# A nanobody against a Burkholderia aldolase

The starting design is a 126-residue nanobody modelled against the putative 4-hydroxy-4-methyl-2-oxoglutarate aldolase of Burkholderia multivorans. All structures and binding effects here come from computation, not measurement.

Target: MTFATTDLCDAHEDKLAAGTLRVLQPALRPYGGAARFAGPAATLKVFEDNTLVRAALEQDGGGRVLVVDGGASLRCALVGGNLGALAEKNGWAGIVVHGCVRDAAELRECKVGVLALATHPRKSDKRGAGERDVPVTVLGTRIAPGEWIYADDDGVLVSATSLT

Starting design: EVQLVESGGGLVQPGGSLRLSCAASGRIIIILAMAWYRQAPGKGRELVAGIWEGGGTVYADSVKGRFTISRDNAKNTLYLQMNSLRPEDTAVYYCVARVLQPDEAIPGYNLVYEYWGQGTLVTVSS

The predicted pose of the binder on its target:
């Protein structure tokens, strides 16, 4: 199924006005091998600790997008090349990181979407901290579990319902 | 441009309480997250507590149940209520904010910046 974020915005101006379709602030950069991806959100709230990120990606993705709210931390990476490969293996459409990634060259070769604020060469902690399946906030936009992510070169949309 | 000013540190007896404050000012689109870190003598900085724009929080295991992070969005002020203080809580406490600001080099783009305060000393001693 093919979409364009520009077309979705043009077709759903009523949802934009109502707030059930939102556009993320333009601050995420692409690191993955898929420039276009979409799926319902699975959400994580973590802070400089990627234990739950690994645990989520070890599960069947079912075409979901993992939204990792790392509190916009720029001090370590939450996703590296091994987790990008794991996401591809397990059928995730993409990963949106409110924080940093690493292993950019390896992530580019994974056939999944990966968006993040920046890269950072340091790894995160593995203390098992965080919450899963809770509403998160990315760049000022609230994202609840199950809401739909649509991403391409022109931006990232969050929709309360599927638009396709 | 963005400044973080901590206050509320001091000397307190074990079992006592303190409330730290951190006021943020300057050019800010969104404060995406704020946090308290601490650094004891001879040790690295460690996360104490963090709070997201949406109100979610995270705490270090060592302070859960004793410390409470909160934020007054109208005043752009972060708080840390510290109860049941122990000598091992002695440290310099730093306020950190992650803010969205316009990219001055690329119009129409935004960047996330991390700002640190100067720190406030908390001493827990008999």

Numbering runs sequentially along each chain, not by an antibody scheme. Residues belong to the nanobody unless marked as the target's.

In CDR1, L32 and A33 rest against target G71, A72 and L139. CDR2 sets W52 among target K45, V46, F47, D69 and G71. CDR3 reaches target Q25 and L117, and its R98 forms a salt bridge with target E48. Each candidate is made from, and compared with, the best design so far, called the template.

## The CDR loops

Candidate 1. What does L to I at position 100 do to predicted affinity?

Prediction: It reduces it. L100 in CDR3 lies against target Q25, while the mutant cannot be placed reliably. Isoleucine branches nearer the backbone and may fit less easily. The template stays.

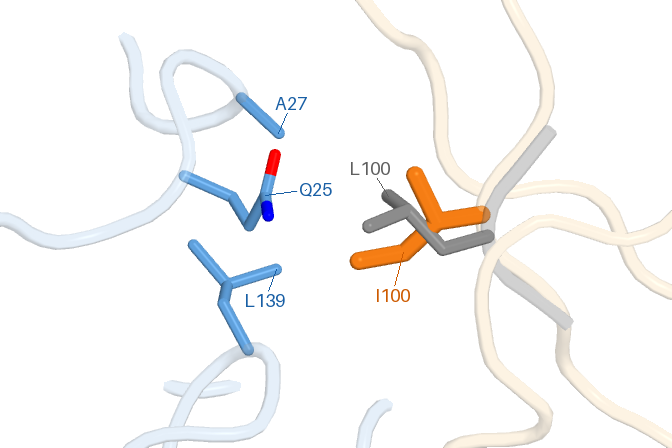
L to I at position 100, with the old side chain gray, the new one orange, and target Q25, A27 and L139 blue. The close-ups each come from a single predicted structure, whose polar contacts are dashed; the text goes by what most predictions agree on, which may be fewer bonds.

Candidate 2. Is E to T at position 53, with R to Y at position 98, a downgrade?

Prediction: No, essentially a lateral move, and the template stays. In CDR2, T53 only grazes target T137, where E53 packs. Y98 keeps contact with target F47, A72 and S73 but loses the salt bridge. Removing a positive charge near target R75 may compensate, as may new hydrogen bonds from Y37 and Y109.

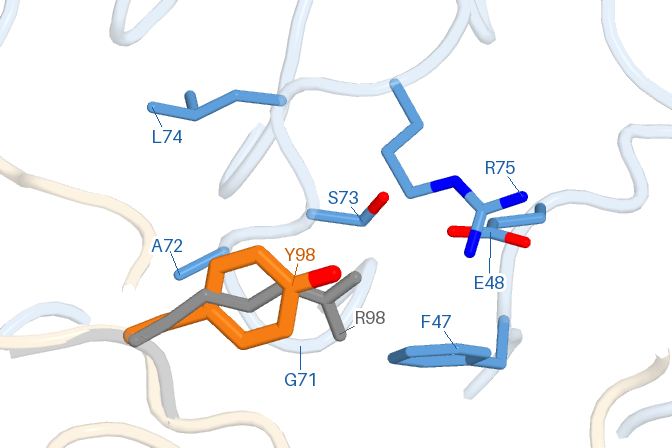
R to Y at position 98, with target F47, E48 and G71 through R75.

Candidate 3. Is predicted binding preserved with I to T at position 30 and G to Y at position 54?

Prediction: No, it is reduced, and neither is kept. I30 in CDR1 brushes target L139 and G140, and G54 in CDR2 brushes target T137. The mutant's placement is uncertain. Tyrosine may crowd the interface, but either mutation could be responsible.

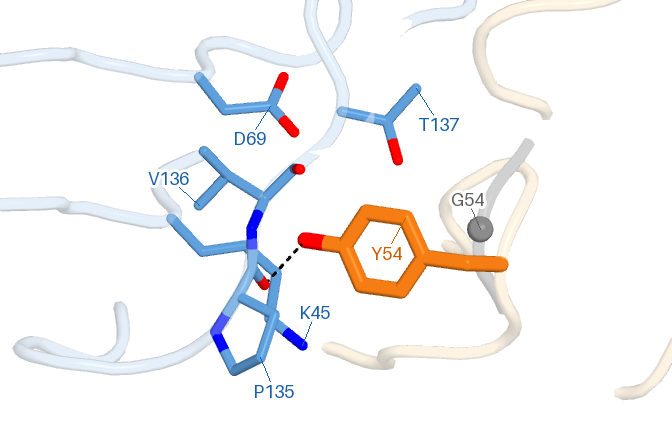
G to Y at position 54, with target K45, D69 and T137.

## Around target F47

Candidate 4. Does W to F at position 52, with V to H at position 58, improve predicted binding?

Prediction: Yes, greatly, and this becomes the template. F52 still packs against target K45, V46, D69 and G71, but gives up target F47 and the hydrogen bond to target D69. H58, also in CDR2, touches target F47 as valine does. R98 trades its salt bridge for hydrogen bonds to the backbone of target G71 and A72. The smaller ring at 52 may let the loops settle better, though neither mutation can be credited alone.

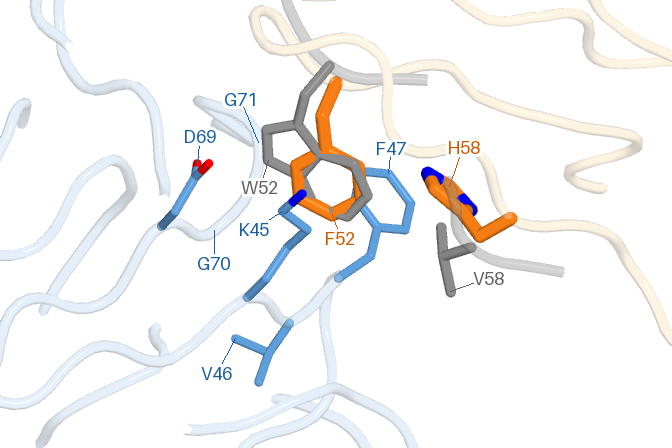
W to F at position 52 and V to H at position 58, with target K45, V46, F47, D69 and G71.

Candidate 5. How does F to S at position 52 affect predicted affinity?

Prediction: It falls sharply, so F52 stays. No dependable binding arrangement emerges. Serine is probably too small to fill the ring's space between target K45, V46, D69 and G71.

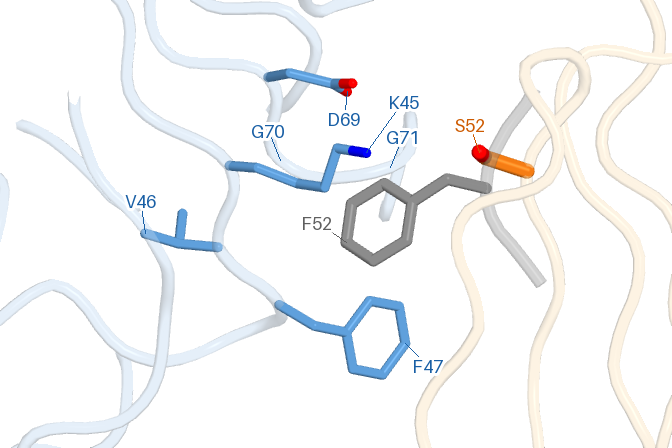
F to S at position 52, with target K45, V46, D69 and G71.

Candidate 6. Should H to Y at position 58 count as a downgrade?

Prediction: Yes, a downgrade, so H58 stays. Both rings meet target F47, but R98 now leans on that residue too and loses its hydrogen bonds to the target backbone. The larger ring may disturb the neighbouring fit.

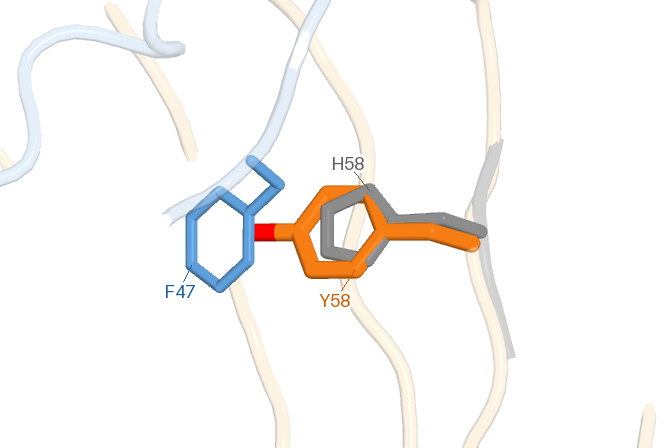
H to Y at position 58, with target F47.

## Target T137 to G140 and G71 to R75

Candidate 7. Does predicted binding hold up with I to Y at position 30 and R to Y at position 98?

Prediction: No, it drops steeply, and neither is kept. In the template, I30 skims target Q25, L139 and G140, while R98 hydrogen-bonds to target G71 and A72. The mutant has no trustworthy pose. Candidate 2 tolerates Y98, which casts suspicion on bulky Y30, although the templates differ.

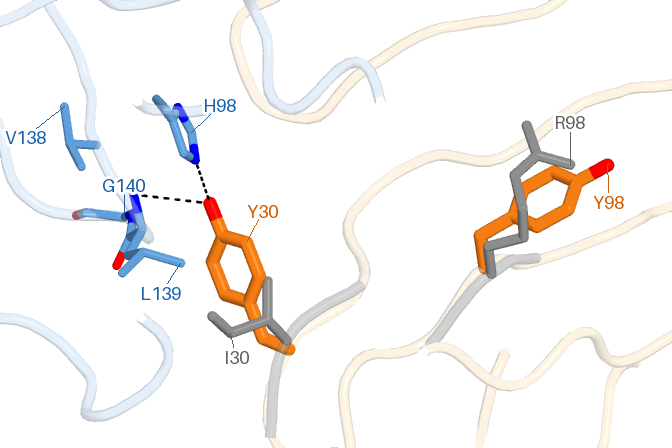
I to Y at position 30 and R to Y at position 98, with the old binder overlaid on the new pose and target H98, L139 and G140 shown.

Candidate 8. Is E to H at position 53 an improvement?

Prediction: No, a large regression, so E53 stays. Glutamate lies against target T137 and hydrogen-bonds to the backbone of target G140, while histidine's contacts cannot be assigned with confidence. Since candidate 2 tolerates threonine, the ring's shape may matter more than the lost charge.

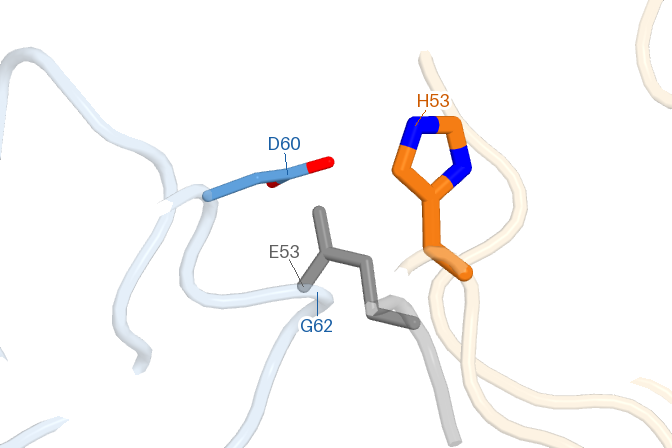
E to H at position 53, with the old binder overlaid on the new pose and target D60 and G62 shown.

Candidate 9. What does A to S at position 33 do to predicted affinity?

Prediction: It raises it, and S33 joins the template. Alanine hardly reaches target G71, whereas serine packs there and hydrogen-bonds to its backbone. A small hydroxyl plausibly suits the accessible backbone of glycine. Framework Y37 also gains a hydrogen bond to target E48 and F52 reaches target F47, though R98 loses its bonds to the target backbone.

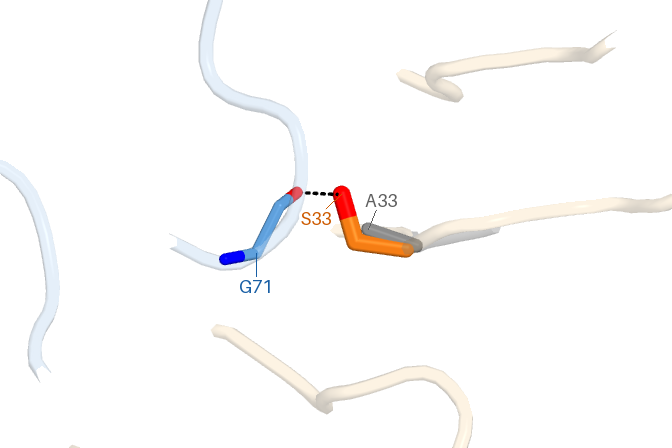
A to S at position 33, with target G71.

Candidate 10. Is F to Q at position 52, with R to F at position 98, a step down?

Prediction: No, roughly a sideways step, and the template stays. Q52 stops packing against target K45 and V46 but hydrogen-bonds to target D69, and H58 picks up the lost contacts. F98 lies along target A72 through R75 without arginine's like charge. These gains may offset losing the ring at 52.

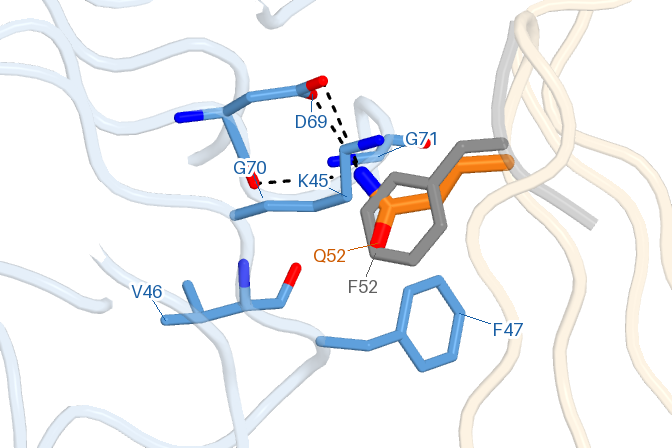
F to Q at position 52, with target K45, V46, F47 and D69.

Candidate 11. Is predicted binding preserved with R to L at position 98?

Prediction: Yes, essentially preserved, and the template keeps R98. Leucine retains target A72 and exchanges target S73 for target L74, while E114 gains a salt bridge with target R75. F52 loses target F47. The trades appear to balance, suggesting that position 98 needs no charge.

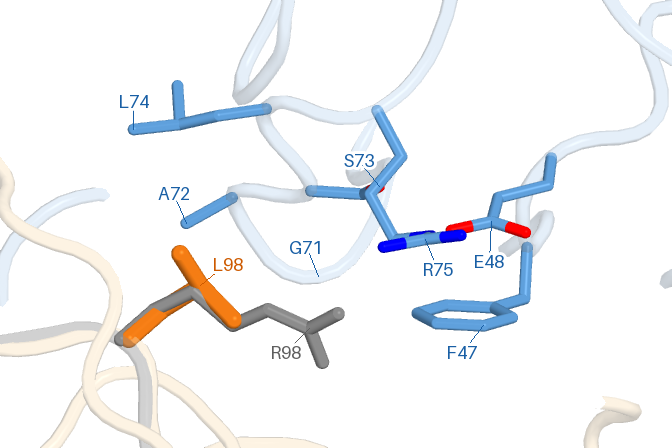
R to L at position 98, with target A72, S73, L74 and R75.

Candidate 12. Does L to W at position 32 improve predicted binding?

Prediction: No, it is a major setback, so L32 stays. Leucine nestles among target A72, H98 and L139, and the mutant finds no convincing position. Tryptophan is probably too large for this space.

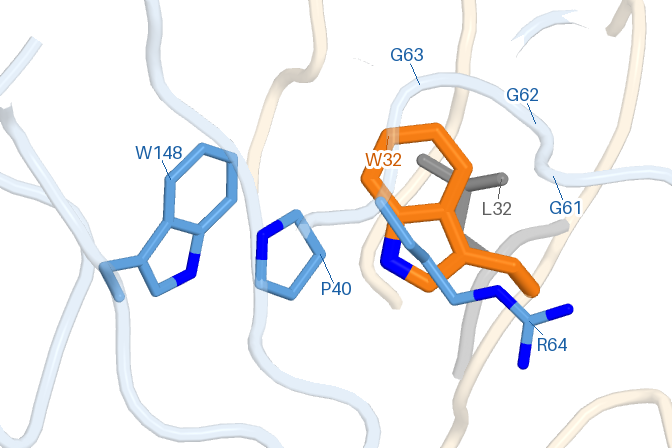
L to W at position 32, with the old binder overlaid on the new pose and target P40, R64 and W148 shown.

## Near target K45, F47 and Q25

Candidate 13. What happens to predicted affinity with G to D at position 54?

Prediction: It rises, and D54 joins the template. Glycine makes only glancing contact with target T137, while aspartate forms a salt bridge with target K45. Pairing a short acidic side chain with this lysine likely explains the gain, and the tyrosine of candidate 3 offers no such charge.

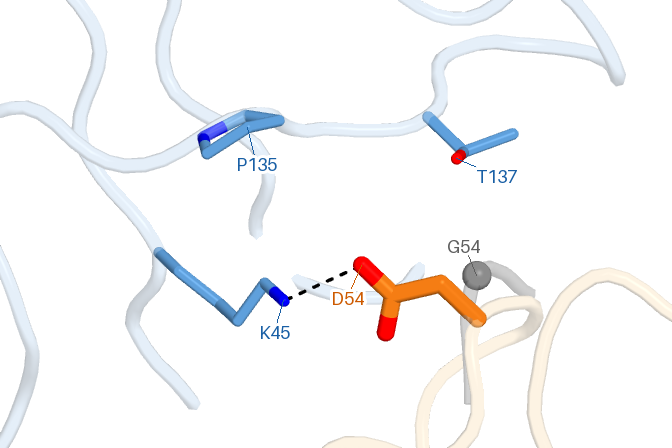
G to D at position 54, with target K45, P135 and T137.

Candidate 14. Is H to W at position 58, with N to A at position 110, a downgrade?

Prediction: Yes, and neither is kept. W58 retains target F47 and adds target A129, but A35, F52 and Y109 each lose some packing. In CDR3, A110 keeps the backbone hydrogen bond with target P26 but lacks asparagine's bond to target Q25. Crowding, the missing bond or both could be responsible.

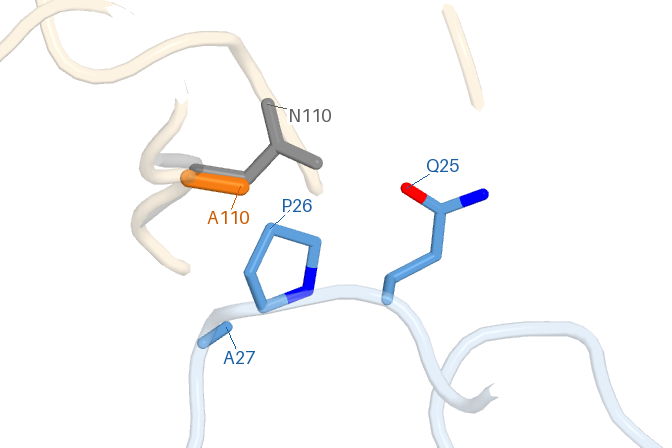
N to A at position 110, with target Q25, P26 and A27.

## The whole interface

Candidate 13 is the best design overall, predicted to bind far better than the start, with a confidently modelled interface. It carries A to S at position 33, W to F at position 52, G to D at position 54 and V to H at position 58.

Final design: EVQLVESGGGLVQPGGSLRLSCAASGRIIIILSMAWYRQAPGKGRELVAGIFEDGGTHYADSVKGRFTISRDNAKNTLYLQMNSLRPEDTAVYYCVARVLQPDEAIPGYNLVYEYWGQGTLVTVSS

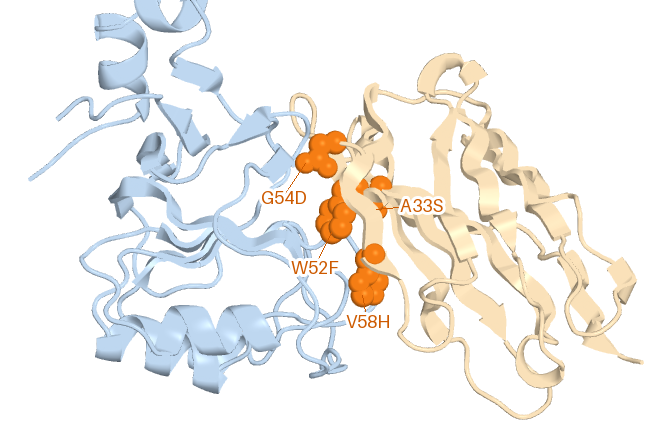
The final complex, with the target pale blue, the binder pale orange and side chains that differ from the start as orange spheres.

The predictions favor moderately sized rings, F52 and H58 together, over target K45 to F47. They also favor a small hydrogen-bonding side chain at 33 for the backbone of target G71, and an acid at 54 for target K45. They support keeping leucine at 32 and 100, glutamate at 53 and, less certainly, asparagine at 110. Position 98 is more permissive, accepting arginine or a hydrophobic side chain.

They disfavor a tiny residue at 52, histidine at 53, isoleucine at 100 and larger rings at 32 or 58. Tyrosine at 30 or 54 is also suspect, though each appears only alongside another mutation.